Changing a nanobody against the DNA polymerase V autoproteolytic subunit

The target is the autoproteolytic subunit of translesion error-prone DNA polymerase V from Neisseriales.

Target sequence: MTLSLLPVALAPTAATTALMLARVQAGFPSPAASYAAGALDFNQYLVAHPPATFALYAAGDSMSDAGIDDGDLLVVDRAREAVSGDIVIVQLATEFTVKRLRKTPTGLELHPENARVPYPVLRPGDDEEWRLIGVVTFIVKHACPRSR

Starting nanobody, numbered sequentially along the chain: QVQLQESGGGLVQPGGSLRLSCAASGLTSRIDLVGWFRQAPGKEREFVAMIDSLFGYIDYADSVKGRFTISRDNGKNTVYLQMDSLKPEDTAVYYCAARLRWSYITRDEDKYNSWGQGTQVTVSS

Predicted structure:
Amino acid sequence: MTLSLLPVALAPTAATTALMLARVQAGFPSPAASYAAGALDFNQYLVAHPPATFALYAAGDSMSDAGIDDGDLLVVDRAREAVSGDIVIVQLATEFTVKRLRKTPTGLELHPENARVPYPVLRPGDDEEWRLIGVVTFIVKHACPRSR
Amino acid sequence: QVQLQESGGGLVQPGGSLRLSCAASGLTSRIDLVGWFRQAPGKEREFVAMIDSLFGYIDYADSVKGRFTISRDNGKNTVYLQMDSLKPEDTAVYYCAARLRWSYITRDEDKYNSWGQGTQVTVSS
């Protein structure tokens, strides 16, 4: 049974908001605030190729050191060729997983990133059922609980 | 290993239609993308259309958008290219190609692993 991933519907309408031109310091307040605002189209920012983009929720903690936590929304671009160091979605047999890709002379390696839990490095062979699905381009987290 | 066989080429008048078929055999479960490319005499081979086997994504070259339709028959391991409103500039050898294992969407012919022998399409008055 092929996993049913929802296709990303084309977004015919821009999702535009103000973009402040000054950066905000995370530790110290910025001494300069800019009133100048550009425009940010969220569809354009997040989705380089809408028909080839989809999203899925992350599960588990194997990539927590890469900033991916359980329940985060991952934006995946299938029009982007993966390179070593990319976070990728891979189908292994019937299951999807998210890992760091490393291309080596002997083949592909799929690395977890969690120093606290010794998840295995996966090395799918030519005889195994696997495919590279796409590159994770954004990790979207809720900064505030949705219930408020 | 995957083998691809095109069929359905021929001679048509401008404004006519043809339907090309690309039948796949061998390790067909490994096919991720099927694409159509064409090469006119004296020109470089160019992308025409592709279909993704996993998510059903379809992409067309701008020059054929609205006139050509790619589709597939899941039960027959066959991909079709319906070519309508044909023009003399569509005259070319049409190739079917497949990409295995790497499901990334691409128009780049160098990323396609298996190729058919090609079928001639000639559009002349």
């Amino acid at each position: 049974m092929t996993l049913s991933l929802l296709p990303v519907a084309l977004a015919p309408t821009a999702a535009t908001t103000a973009l402040m031109l000054a950066r905000v310091q995370a530790g110290f307040p910025s001494p300069a605030a800019s009133y100048a605002a550009g425009a940010l189209d969220f569809n354009q920012y997040l989705v380089a190729h809408p028909p080839a983009t989809f999203a899925l929720y992350a599960a588990g903690d194997s990539m927590s050191d890469a900033g991916i936590d359980d329940g985060d929304l991952l934006v995946v671009d299938r029009a982007r060729e993966a390179v070593s160091g990319d976070i990728v979605i891979v189908q292994l047999a019937t299951e999807f997983t998210v890992k760091r890709l490393r291309k080596t002379p002997t083949g592909l390696e799929l690395h977890p990133e969690n120093a606290r839990v010794p998840y295995p490095v996966l090395r799918p062979g030519d005889d195994e059922e696997w495919r590279l699905i796409g590159v994770v381009t954004f990790i979207v987290k809720h900064a505030c609980p949705r219930s408020r | 290993q995957v083998q691809l066989q095109e069929s359905g080429g021929g001679l048509v008048q401008p404004g006519g239609s043809l339907r090309l078929s690309c039948a796949a055999s061998g390790l067909t479960s490994r096919i991720d993308l099927v694409g159509w490319f064409r090469q006119a005499p004296g020109k470089e081979r160019e992308f025409v259309a592709m279909i993704d086997s996993l998510f059903g994504y379809i992409d067309y070259a701008d020059s054929v958008k609205g006139r050509f339709t790619i589709s597939r028959d899941n039960g027959k391991n066959t991909v079709y290219l319906q070519m309508d409103s044909l023009k003399p500039e569509d005259t070319a050898v049409y190739y079917c190609a497949a990409r295995l294992r790497w499901s990334y969407i691409t128009r780049d012919e160098d990323k396609y692993n298996s190729w058919g022998q090609g079928t001639q399409v000639t559009v002349s008055s």

All structures and binding outcomes here are computer predictions, not measurements.

Problem: Could you advise whether S103N weakens or strengthens the binder's predicted grip?

Solution: It weakens it. The binder's S103, in CDR3, hydrogen bonds with target R78 and the backbone of target L132 and I133. With asparagine, no reliable bound arrangement emerges, perhaps because the larger side chain crowds this strand. The starting design remains the incumbent.

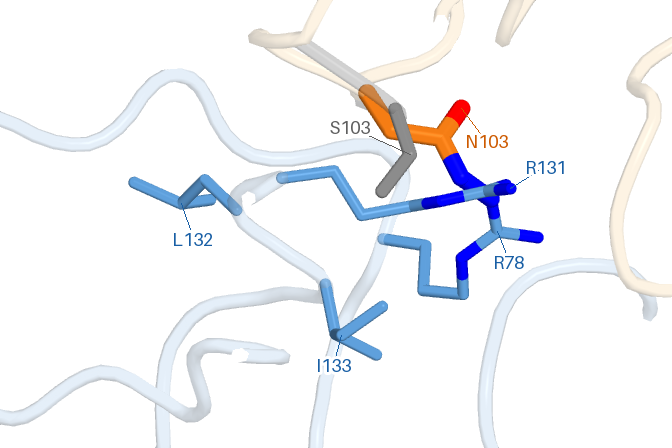
S103N near target R78, L132 and I133, with the old side chain gray, the new one orange and target residues blue. Throughout, dashed lines are the polar contacts of just the one model drawn; the text goes by what most predictions agree on, which may be fewer bonds.

Problem: Suppose someone swaps in F55L. Is that a predicted upgrade for binding?

Solution: No, more of a wash. In CDR2, phenylalanine lies against target L5, F54, R78 and I133. Leucine keeps target F54 and R78 and trades the others for A52. The ring seems dispensable, but the candidate is not adopted.

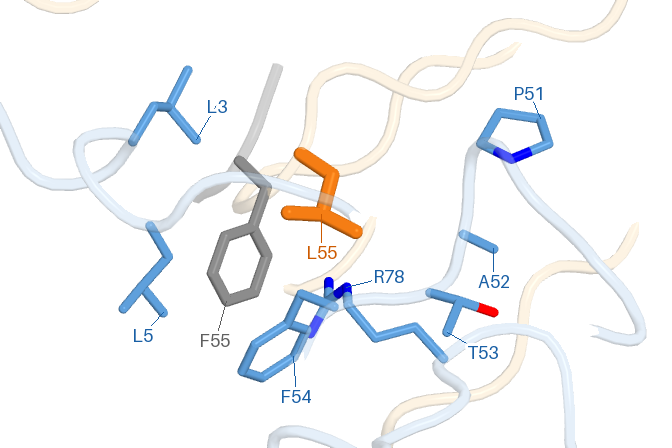
F55L beside target L5, A52, F54 and R78.

Problem: Would one expect R101M to bind less well than the incumbent?

Solution: Yes, weaker binding is predicted. The binder's R101, in CDR3, hydrogen bonds to the backbone of target D126, E128 and W130, rests against W130, and pairs its own backbone with L132. Methionine is long but cannot donate those side-chain bonds, which may be why the model cannot place this candidate reliably.

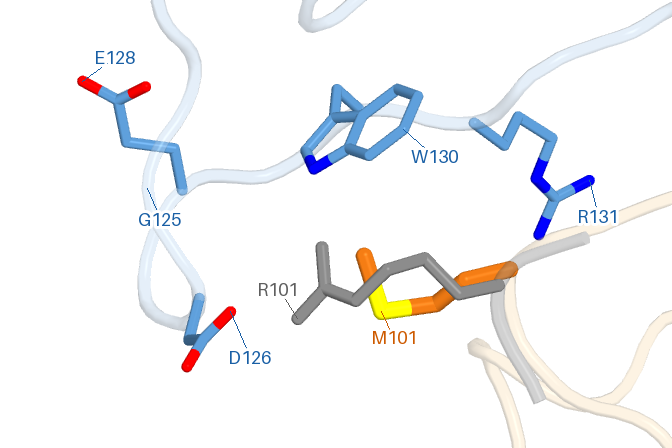
R101M beside target D126, E128 and W130.

Problem: Does L54F/I105L lose or gain predicted affinity relative to the incumbent?

Solution: It gains a great deal and becomes the incumbent. The binder's L54, in CDR2, only grazes the target, whereas phenylalanine settles against target F54, R78, F96 and I133. In CDR3, L105 keeps isoleucine's contacts with target A52 and R78 and adds A79. Elsewhere, target R131 exchanges its salt bridge to binder D32 for hydrogen bonds to binder I31 and S53. Filling a largely hydrophobic patch plausibly helps, but neither change is tested alone.

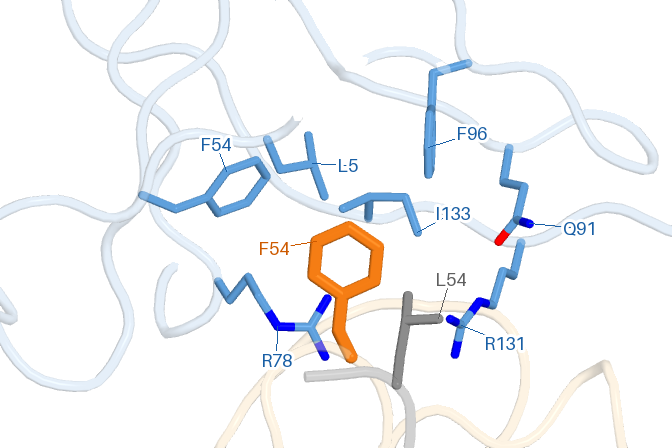
L54F among target F54, R78, F96 and I133.

Problem: What does Y104V/L105F do to predicted affinity?

Solution: It lowers it sharply. The binder's Y104, in CDR3, spans target loop residues A79, R80 and E81, while valine reaches only R80. Binder F105 keeps leucine's partners, and polar contacts shift elsewhere. Reduced coverage of the loop could be responsible, as could extra bulk at 105.

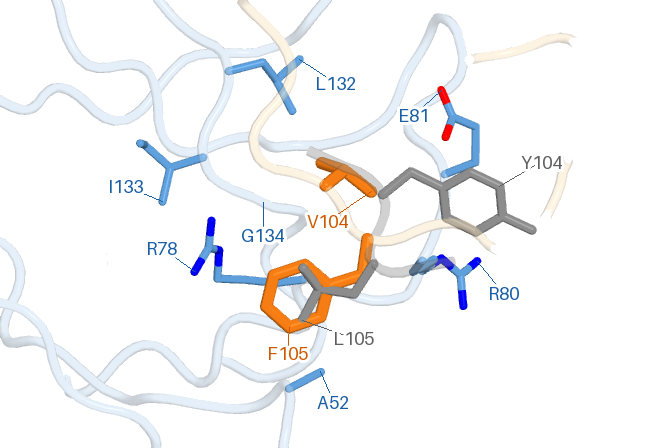
Y104V/L105F near target A52, R78, R80 and E81.

Problem: Can you tell whether R30A weakens or strengthens the modelled grip?

Solution: Neither; it is essentially unchanged, and the incumbent stays. The binder's R30, in CDR1, hydrogen bonds to the backbone of target D126, while alanine merely brushes target W130 and R131. Binder R101 gains contact with D126, which may compensate.

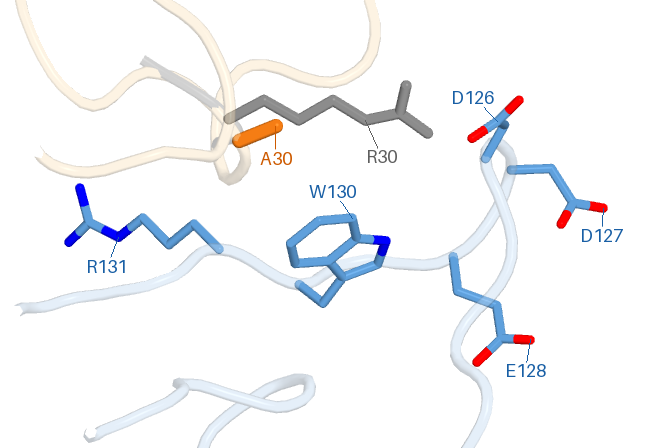
R30A near target D126, W130 and R131.

Problem: Suppose F55I goes in. Would that be a predicted upgrade?

Solution: Yes, an upgrade, and it is carried forward. In the incumbent, binder F55 touches target L5 and F54. Isoleucine lies against target A52, F54 and R78 instead. A compact side chain may fit better beside the new ring at binder 54. Leucine reached the same partners without benefit, but before that ring was present, so the two are not directly comparable.

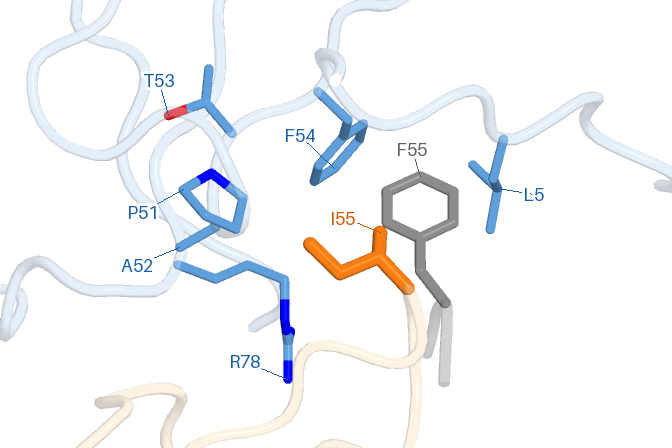
F55I beside target L5, A52, F54 and R78.

Problem: Is F54Y expected to bind less well than the incumbent?

Solution: Yes, much weaker binding is predicted. The binder's tyrosine keeps target F54, R78, F96 and I133 as neighbors and loses L5. The added hydroxyl gains no hydrogen bond to the target, so burying it among mostly nonpolar residues is a likely cost.

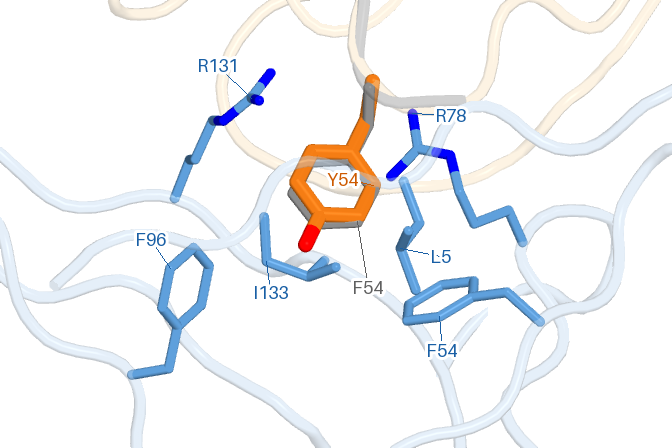
F54Y among target L5, F54, R78, F96 and I133.

Problem: Does S103L lose or gain affinity in the prediction?

Solution: It loses heavily. The binder's serine sits close against target L132 and I133, bonding to their backbone. Leucine leaves the model without a dependable complex. Polar asparagine and nonpolar leucine both do poorly, which points to size as the obstacle.

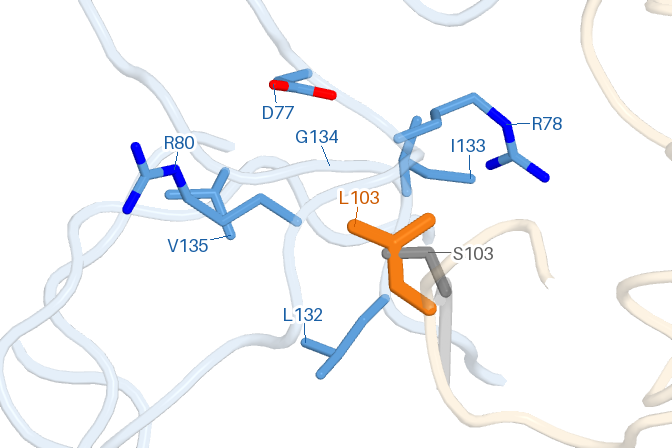
S103L near target R78, L132, I133 and G134.

Problem: What does R101M do to the predicted affinity of the present incumbent?

Solution: It lowers it greatly. Again no reliable placement is found once arginine's bonds to target D126, E128 and W130 are unavailable. The improvements elsewhere apparently cannot make up for them.

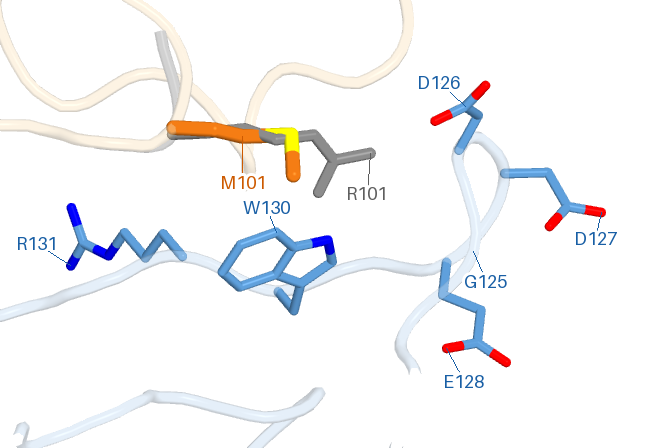
R101M near target D126, D127, E128 and W130.

Problem: Could you say whether R99V weakens or strengthens the computed grip?

Solution: It weakens it. Binder R99, in CDR3, forms a salt bridge with target E81 in the starting design, but has no persistent target contact in the incumbent, and neither does valine. The contacts do not explain this result.

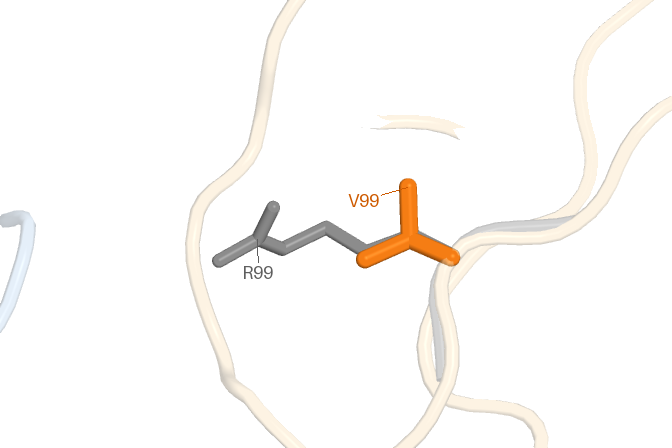
R99V, with no target residue close enough to be drawn.

Problem: Suppose someone swaps in S103A. Is binding predicted to improve?

Solution: Yes, and this candidate becomes the incumbent. Alanine gives up serine's hydrogen bond to target I133, but keeps the backbone pairing with L132 and still nestles against both. Binder D32 regains its salt bridge with target R131 as binder I31 loses its bond there. A small side chain seems to matter more than a hydroxyl.

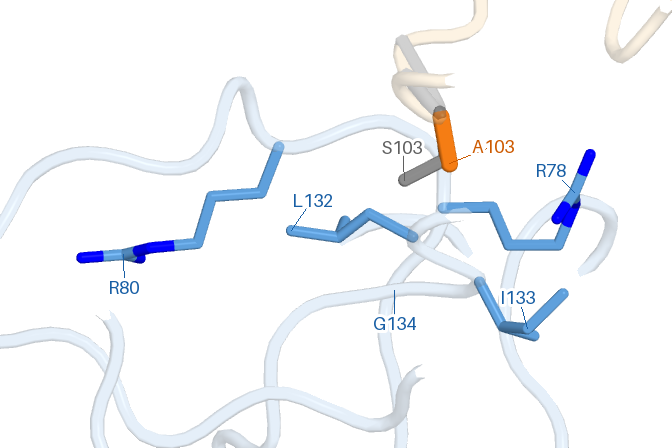
S103A beside target L132, I133 and G134.

Problem: Would one expect R101V to bind less well than the incumbent?

Solution: Yes, far weaker binding is predicted. Valine still touches target W130 and pairs with the L132 backbone, but the side-chain bonds to target D126, E128 and W130 vanish, along with binder D32's bridge to target R131. Nonpolar contact alone appears insufficient.

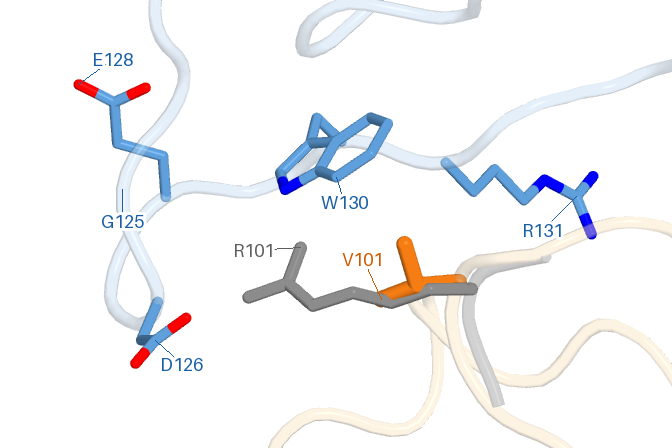
R101V beside target D126, E128 and W130.

Problem: Does R101N lose or gain predicted affinity against the incumbent?

Solution: It loses, though less than valine does. Asparagine keeps the hydrogen bond to target W130 and the pairing with L132, but misses target D126 and E128. Binder R30 picks up a bond to E128. A short, neutral donor seems only a partial substitute for arginine.

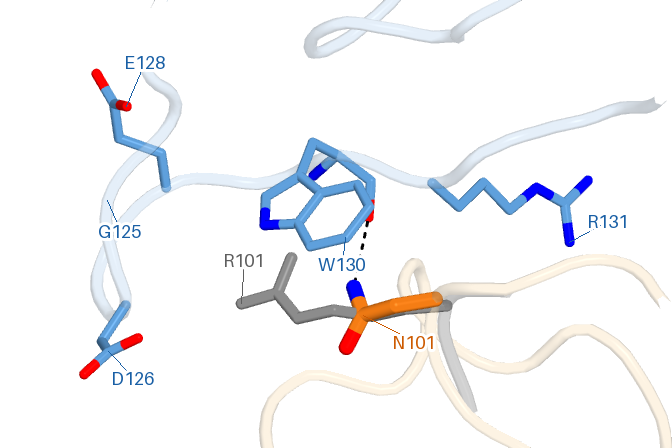
R101N near target D126, E128 and W130.

Problem: What does R101H/Y104W do to modelled affinity?

Solution: It lowers it steeply. Histidine bonds to target D126 and W130 but not E128. Tryptophan adds a hydrogen bond to the backbone of target A79 and loses contact with R80. Salt bridges from binder D32 to target R131 and from binder K111 to target E81 disappear. Losing arginine fits the earlier pattern, but either change could contribute.

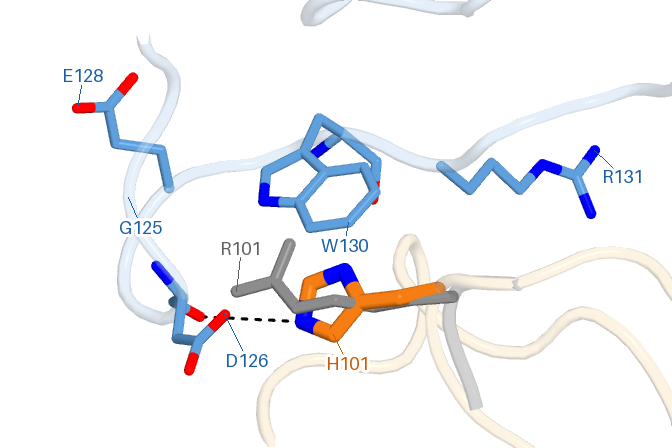
R101H near target D126, E128 and W130.

Problem: Can you advise whether R30V/Y104W weakens or strengthens the predicted grip?

Solution: It weakens it. Valine forfeits binder R30's hydrogen bond to target D126 and its salt bridge with target E129. Tryptophan covers target A79, R80 and E81 as tyrosine does, yet the bridges from binder D32 to target R131 and binder K111 to target E81 are lost again. That shared loss suggests tryptophan disturbs the fit, though it is never tested alone.

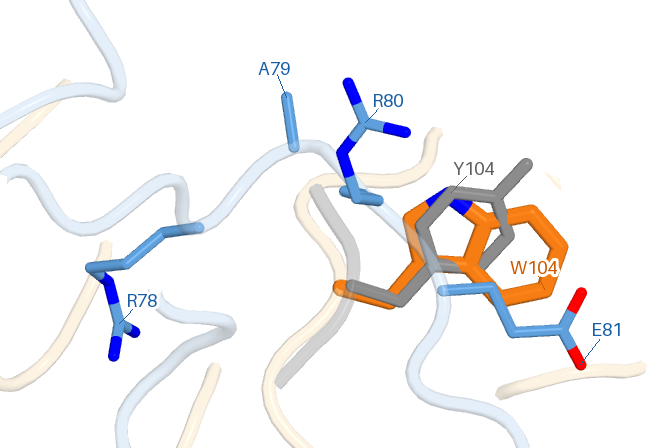
Y104W beside target A79, R80 and E81.

The best design carries L54F/F55I/S103A/I105L and is predicted to bind far better than the start, with a confidently modelled interface.

Final sequence: QVQLQESGGGLVQPGGSLRLSCAASGLTSRIDLVGWFRQAPGKEREFVAMIDSFIGYIDYADSVKGRFTISRDNGKNTVYLQMDSLKPEDTAVYYCAARLRWAYLTRDEDKYNSWGQGTQVTVSS

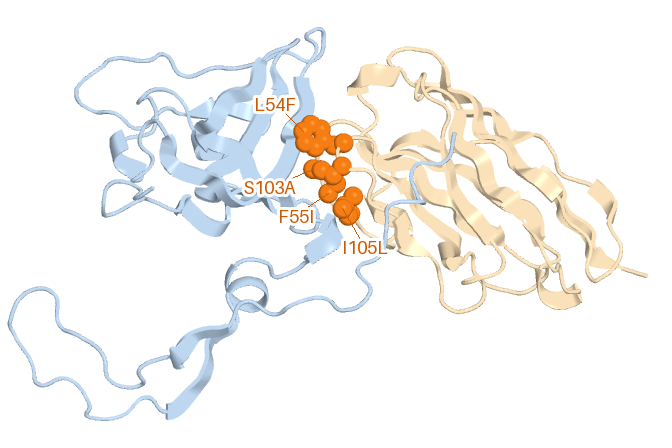
The whole final complex, with the target pale blue, the binder pale orange and side chains that differ from the start as orange spheres.

The predictions favor a CDR3 that pairs with the target backbone at L132 and R78. Binder 101 does best as arginine, reaching the backbone of target D126, E128 and W130; every replacement tried is predicted to bind less well. Binder 103 does best as alanine, with serine tolerated and larger residues disfavored. Binder W102, never varied, lies against target L101, K103, L108, W130 and L132. Tyrosine at binder 104 and leucine at 105 cover the target loop from R78 to E81, although the evidence for them comes only from paired changes.

In CDR2, the predictions favor phenylalanine at binder 54, against target F54, F96 and I133, with isoleucine beside it at 55. Tyrosine at 54 is best avoided. Binder D32 and D52, also never varied, offer negative charge to target R78, and D32 also pairs with R131. Binder R30 tolerates alanine in the one background tested, while R99 is worth keeping despite its lack of a lasting target contact.